# Redesigning a minibinder for a bacteriocin immunity protein

Our target was a bacteriocin immunity protein from Bacilli.

Target sequence: MNKLKWFSSGVSRSNSATEIITDLLANLNGDVKTEPLQKVLIDYKDELEKQESSIPYILSRMNIAISNIMSKNGITLSPQQSDLMKQLTSLSYIRYGY

Starting binder: SEEEEKEVFYAIMALLVAAILGDKEKEEELKKEIEEFSLETILKMIKKAKEEAEKTGELSEKLLKALDKYYEEYKRRLNQ

Every structure and binding effect here was computed, not measured.

## Y10E + A53K + L59F

Let's begin with replacements at binder Tyr10 in helix 1, Ala53 in helix 3 and Leu59 in a loop. Their contacts were unknown, since the starting design could not be reliably placed on the target. Predicted binding was reduced. The variant's placement was also uncertain, leaving no structural explanation.

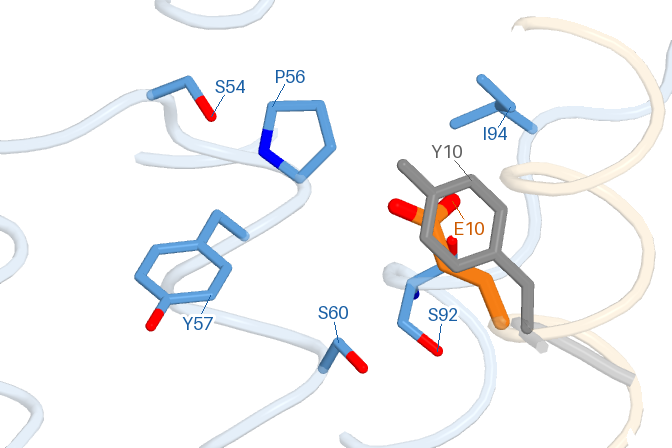
Y10E near target Pro56, Tyr57 and Ser92, with the old side chain gray, the new one orange and target residues blue. The close-ups each come from a single predicted structure, whose polar contacts are dashed; the text follows the consensus of the predictions, so the two can differ.

## K6Y + I20N + L30F

Back on the starting binder, Lys6 and Leu30 became aromatic and Ile20 became polar. Computed binding went down, and again there were no trustworthy contacts to interpret.

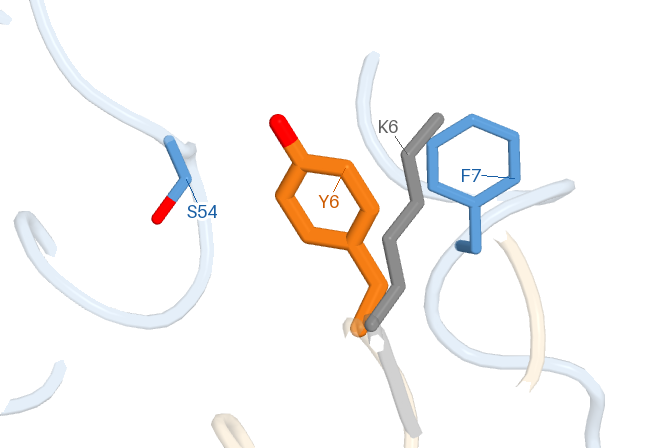
K6Y near target Phe7 and Ser54, with the old binder overlaid on the new pose.

## E7R + E52D

Next, binder Glu7 reversed its charge, while Glu52 kept its charge on a shorter side chain. The pair was expected to hurt. With the docking still unresolved, we couldn't say why.

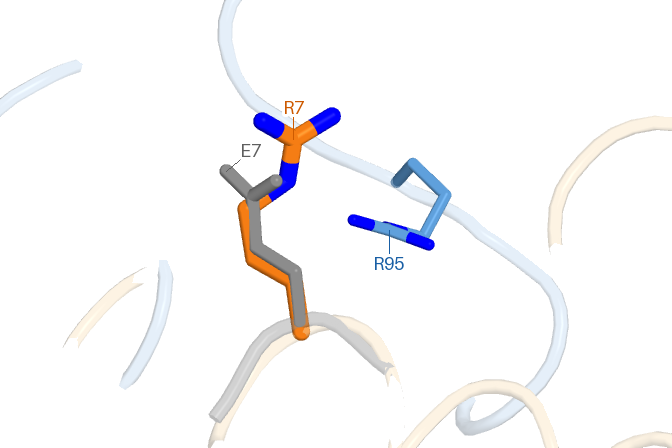
E7R near target Arg95, with the old binder overlaid on the new pose.

## K6R + F9R + L30F

What about arginines for binder Lys6 and Phe9, plus a ring for Leu30 in helix 2? Predicted binding fell. No dependable arrangement emerged, and the starting design stayed in place.

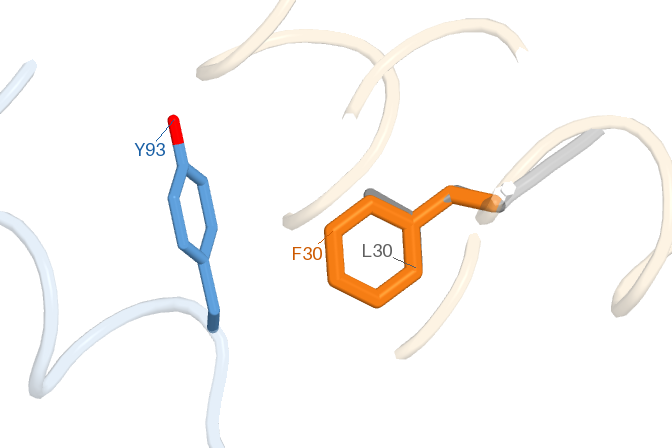
L30F near target Tyr93, with the old binder overlaid on the new pose.

## M13S + L59N + L63S

Here three hydrophobic binder residues, Met13, Leu59 and helix 4's Leu63, became small and polar. Computed binding went up sharply, and all three replacements entered the best design so far.

Now we had an interface to read. Binder Ser13 nestled against target Ser60, Asn63 and Ile64, hydrogen-bonding to the first two. Binder Ser63 hydrogen-bonded to target Ser67, Asn68 and Ser71, while binder Asn59 only grazed target Lys72. Small hydroxyl groups probably suited this polar target helix, though no replacement could take sole credit.

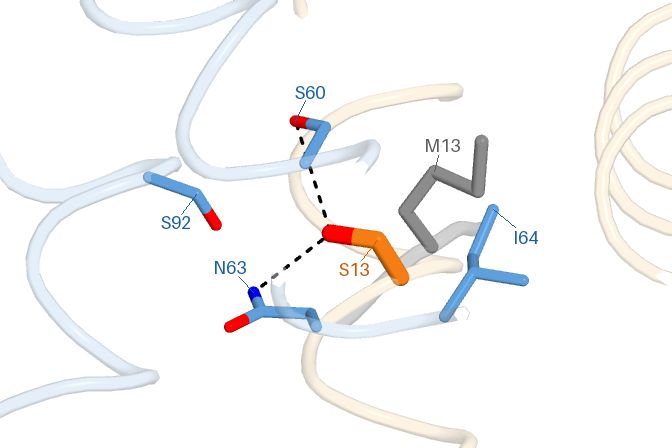
M13S among target Ser60, Asn63, Ile64 and Ser92.

## S13I + L16W + N59Y

This variant enlarged binder Ser13 and Asn59, along with Leu16, which rested on target Ser67. Predicted binding was greatly reduced, and the binder no longer had a reliable position. The added bulk may have held the helices apart.

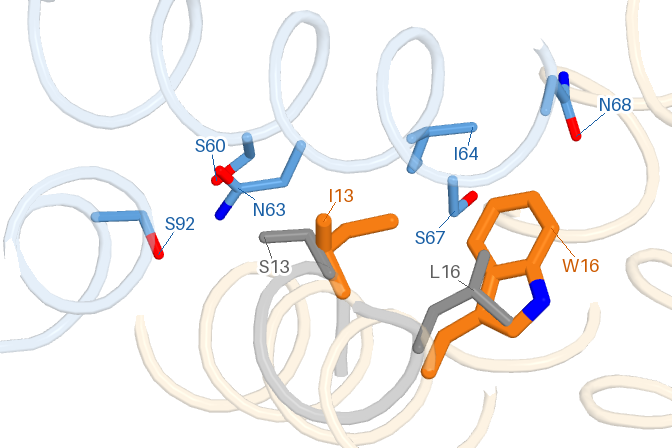
S13I + L16W overlaid on the earlier pose, near target Ser60, Asn63, Ile64 and Ser67.

## Y10Q + L30W + S60Y

Binder Tyr10 lay against target Pro56, Tyr57, Ser92 and Tyr93, while binder Leu30 and Ser60 met target Tyr93 and Asn68, respectively. Replacing all three sent computed binding down.

Gln10 hydrogen-bonded to the backbone of target Ile94, Trp30 stayed on target Tyr93, and Tyr60 also reached target Lys72. But position 10 left target Pro56 and Tyr57, and binder Ser13 lost its bond to target Ser60. Those losses perhaps outweighed the gains.

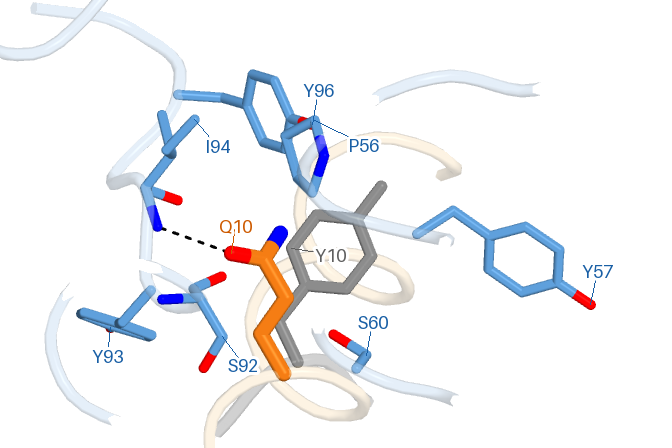
Y10Q near target Pro56, Tyr57, Ser92, Tyr93 and Ile94.

## S13Q + K26V

Could a longer polar residue stand in for binder Ser13 against the target helix? Glutamine came with valine for binder Lys26, which hydrogen-bonded to target Tyr93. Together they were expected to hurt badly. The docking became uncertain, possibly through crowding at position 13, loss of the lysine's bond, or both.

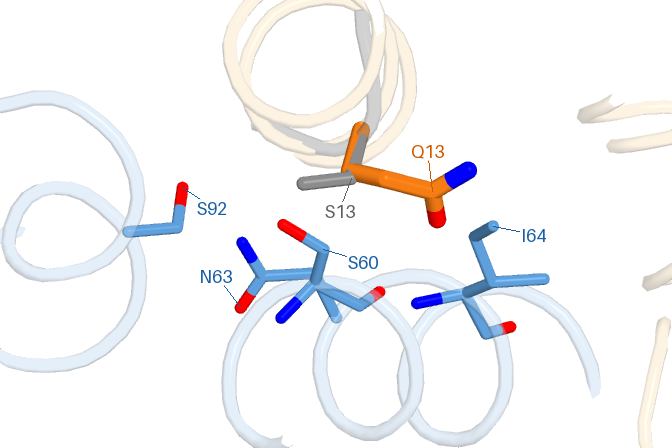
S13Q overlaid on the earlier pose, near target Ser60, Asn63 and Ile64.

## E7S + S63N

Binder Glu7, salt-bridged to target Arg95, became serine. Binder Ser63, bonded to target Ser67, Asn68 and Ser71, became asparagine. Predicted binding was improved, making this the best design so far.

Ser7 only skimmed the target's terminal loop, while binder Asn63 hydrogen-bonded to target Ser67 and Asn68. The binder also shifted, bringing its Tyr10, Val17 and Ile20 onto target Leu59, Met85 and Met70, respectively. That hydrophobic packing may have more than repaid the lost salt bridge and Tyr10's departure from target Pro56 and Ser92.

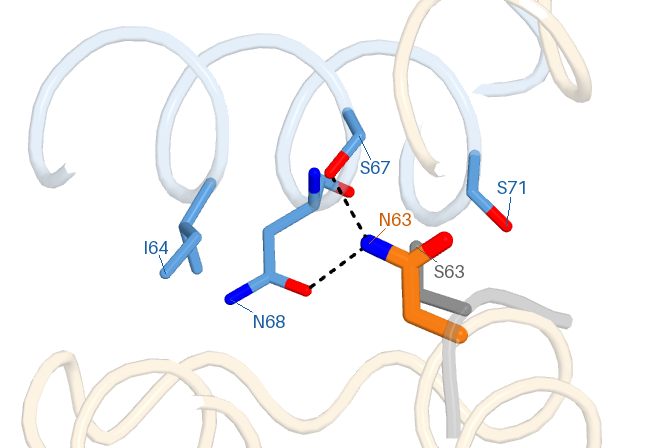
S63N beside target Ile64, Ser67, Asn68 and Ser71.

## Y10I + K48F

Binder Tyr10 now touched target Leu59, Ser60 and Tyr93 and hydrogen-bonded to the backbone of target Leu91. Binder Lys48 just brushed target Tyr57. With both replaced, predicted binding was essentially unchanged, and neither replacement was kept. Ile10 met target Ser92 and Tyr93, and Phe48 leaned on target Tyr57, perhaps offsetting lost packing.

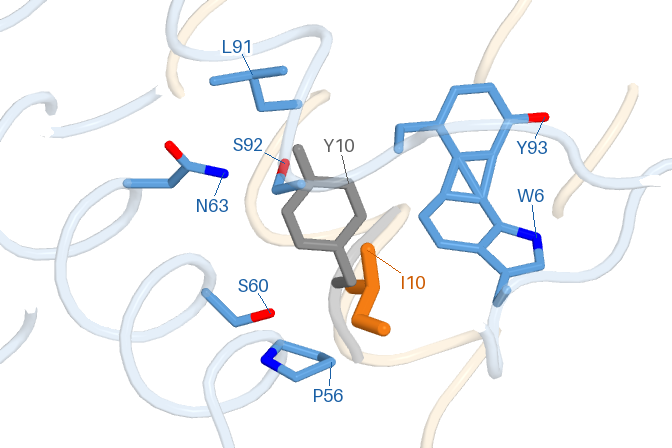
Y10I near target Ser60, Leu91, Ser92 and Tyr93.

## L16F + A49G

Binder Leu16 and Ala49 made only glancing contact with target Ile64, and Leu16 likewise with target Ser67. Enlarging one and trimming the other drove computed binding far down.

The new residues stayed marginal, but binder Glu52 came off target Ile64, and the backbone of binder Ala53 lost its bond to target Asn68. Glycine may have loosened helix 3, or phenylalanine may have displaced it.

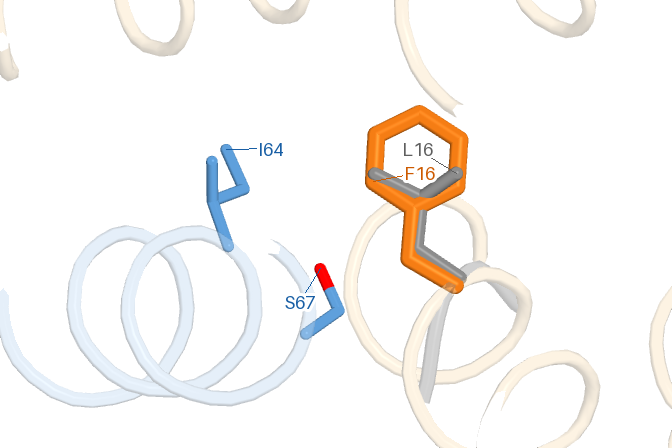
L16F beside target Ile64 and Ser67.

## S7W + Y10K + F37E

This variant replaced the binder's lightly engaged Ser7, its well-packed Tyr10, and Phe37, a loop residue without a consistent target partner. Predicted binding was reduced.

Yet Trp7 lay against target Arg95, Glu37 formed a salt bridge with it, and Lys10 bonded to the backbone of target Ile94. Apparently, new contacts along this loop did not compensate for what was removed, possibly the tyrosine's fit against target Leu59.

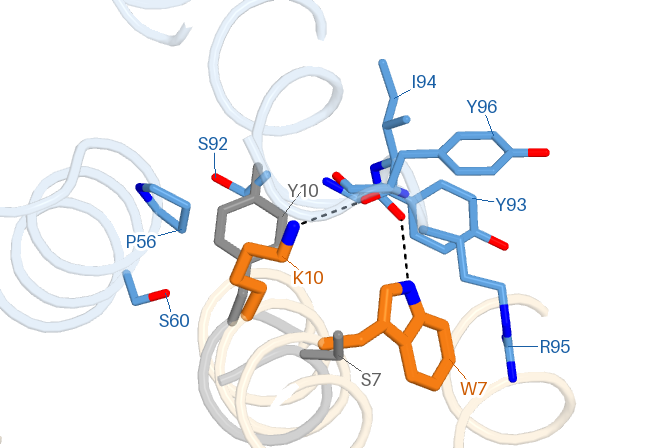
Y10K + S7W near target Pro56, Tyr93, Ile94 and Arg95.

## E4W + Y10T + S13N

All three replacements fell in binder helix 1, where Glu4 touched target Tyr98, Tyr10 reached target Leu59, and Ser13 bonded to target Asn63. Computed binding dropped steeply, leaving no credible docking. Even asparagine might have been too large at position 13, although its companions clouded that reading.

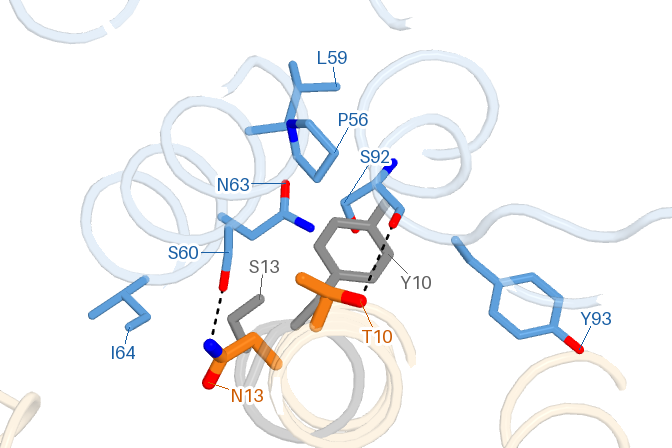
Y10T + S13N near target Leu59, Ser60, Asn63 and Tyr93.

## K48F + N59L

Now consider two peripheral binder residues, Lys48 near target Tyr57 and Asn59 near target Lys72. Making both hydrophobic left predicted binding about level, so the best design so far stood. Phe48 settled against target Tyr57 while binder Leu59 stayed peripheral. Binder Glu52 lost its packing with target Arg61 and Ile64, plausibly cancelling any gain.

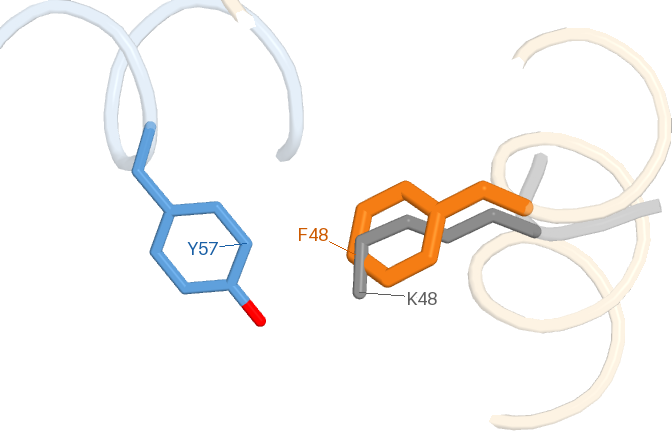
K48F beside target Tyr57.

## E3Y + L16N + E58T

Before these replacements, binder Glu3 rested on target Tyr96, Leu16 grazed target Ile64 and Ser67, and Glu58 met target Ile69 and Lys72. The combination was expected to hurt severely.

Tyr3 contacted target Phe7 instead, Thr58 retained only target Ile69, and binder Ser60 stopped packing against target Asn68. Removing an acid beside a lysine could have been costly, and Asn16, still scarcely in contact, may have destabilized helix 1.

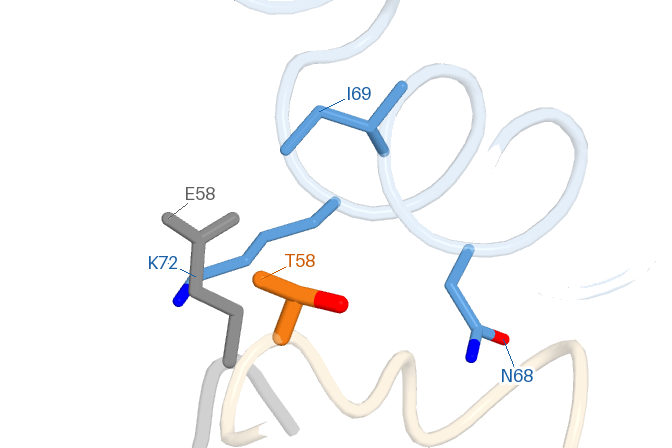
E58T near target Asn68, Ile69 and Lys72.

## S13L + E52W

Binder Ser13 and Glu52 both touched target Ile64, with Glu52 also against target Arg61. When both became larger and hydrophobic, computed binding plunged. No reliable contacts remained to inspect, but crowding around target Ile64 was a reasonable suspicion.

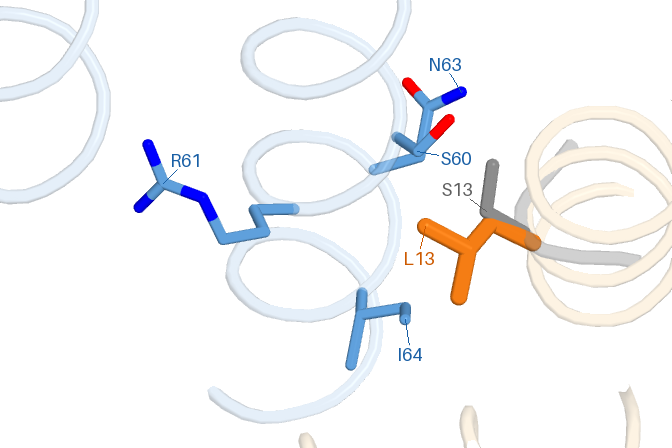
S13L overlaid on the earlier pose, near target Ser60, Arg61, Asn63 and Ile64.

## Y10F + I20V + N59L

Here binder Tyr10, bonded to target Leu91, lost its hydroxyl. Binder Ile20, on target Met70 and Ser71, shrank, and peripheral Asn59 became leucine. Predicted binding hardly moved, and the variant was not adopted.

Phe10 packed against target Leu59 and Thr89, and Val20 kept its predecessor's partners and added target Ser67. With that packing preserved, the hydroxyl seemed dispensable.

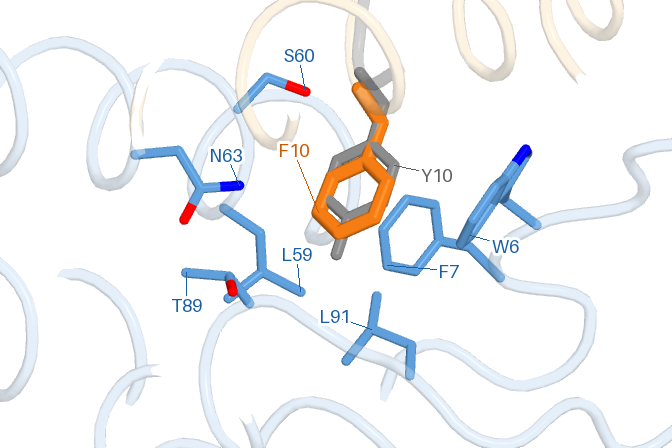
Y10F near target Leu59, Ser60, Thr89 and Leu91.

## S7W + V17Y

Aromatics replaced binder Ser7, beside the target's terminal loop, and Val17, which sat against target Asn63, Met85 and Thr89. Predicted binding was strongly reduced.

Trp7 met target Tyr93 and Arg95, while Tyr17 added target Ile66 and a bond to the backbone of target Met85. However, binder Tyr10 and Ser13 lost their packing with target Leu59 and Asn63, respectively. The new rings may have levered helix 1 out of position.

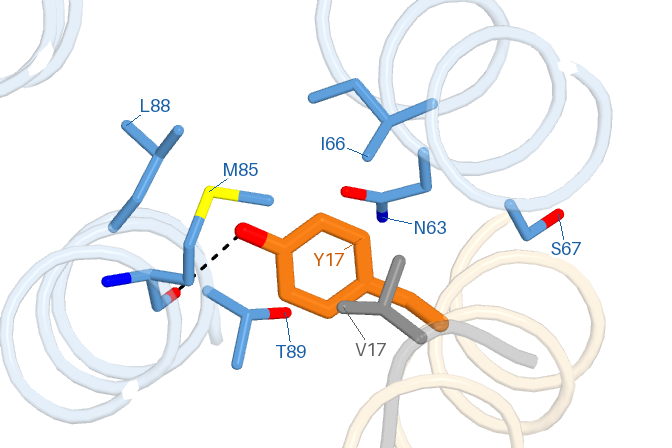
V17Y among target Asn63, Ile66, Met85 and Thr89.

## Y10F + S13L

This pair removed the hydroxyls from binder Tyr10 and Ser13, the hydrogen-bond partners of target Leu91 and Asn63. Computed binding went down heavily, and the binder could not be placed with confidence. Because Y10F had been tolerated in other company, leucine at position 13 was the likelier cause.

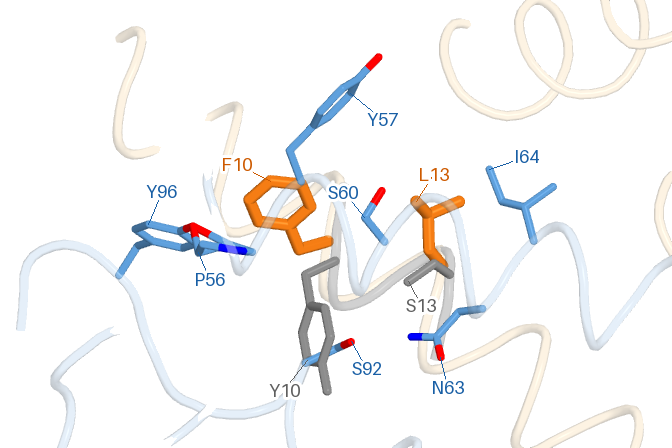
Y10F + S13L near target Tyr57, Ser60, Asn63 and Ile64.

## What this target wanted

So where did we land? The best design overall carried E7S + M13S + L59N + L63N, with position 63 reached by way of serine. Its modelled interface was confident, and predicted binding was greatly improved over the start.

Final binder: SEEEEKSVFYAISALLVAAILGDKEKEEELKKEIEEFSLETILKMIKKAKEEAEKTGENSEKNLKALDKYYEEYKRRLNQ

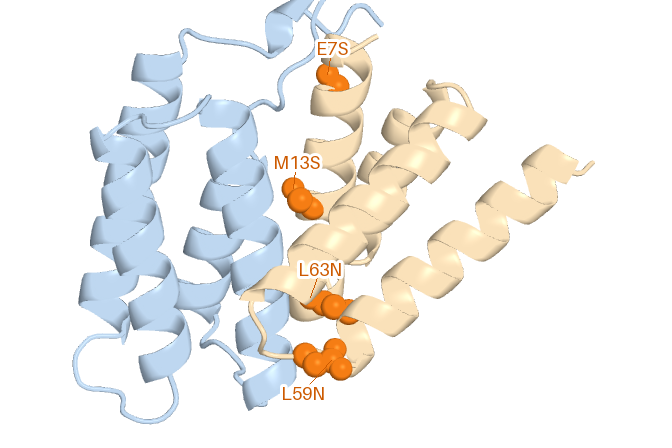
The final complex, with the target pale blue, the binder pale orange and side chains differing from the start as orange spheres.

The predictions favored a close fit along binder helix 1, with a small polar serine at position 13 facing target Ser60, Asn63 and Ile64. Every design with something larger there lacked a reliable placement, although that position was never changed alone. Hydrophobic binder residues surrounded it: Phe9 against target Tyr57 and Ile64, Val17 against target Met85, and isoleucine or valine at 20 against target Met70. Position 10 accepted tyrosine, phenylalanine or isoleucine.

Polar contacts completed the interface. Binder Asn63, Ser60 and the Ala53 backbone hydrogen-bonded along the target's Ser67, Asn68 and Ser71 strip, while binder Glu52 and Glu58 lay beside target Arg61 and Lys72.

The predictions disfavored combinations with bulk at binder positions 13 or 17, charged or nonaromatic polar residues at 10, or a replacement for Leu16. Above all, they favored preserving the central fit over collecting extra contacts at its edges.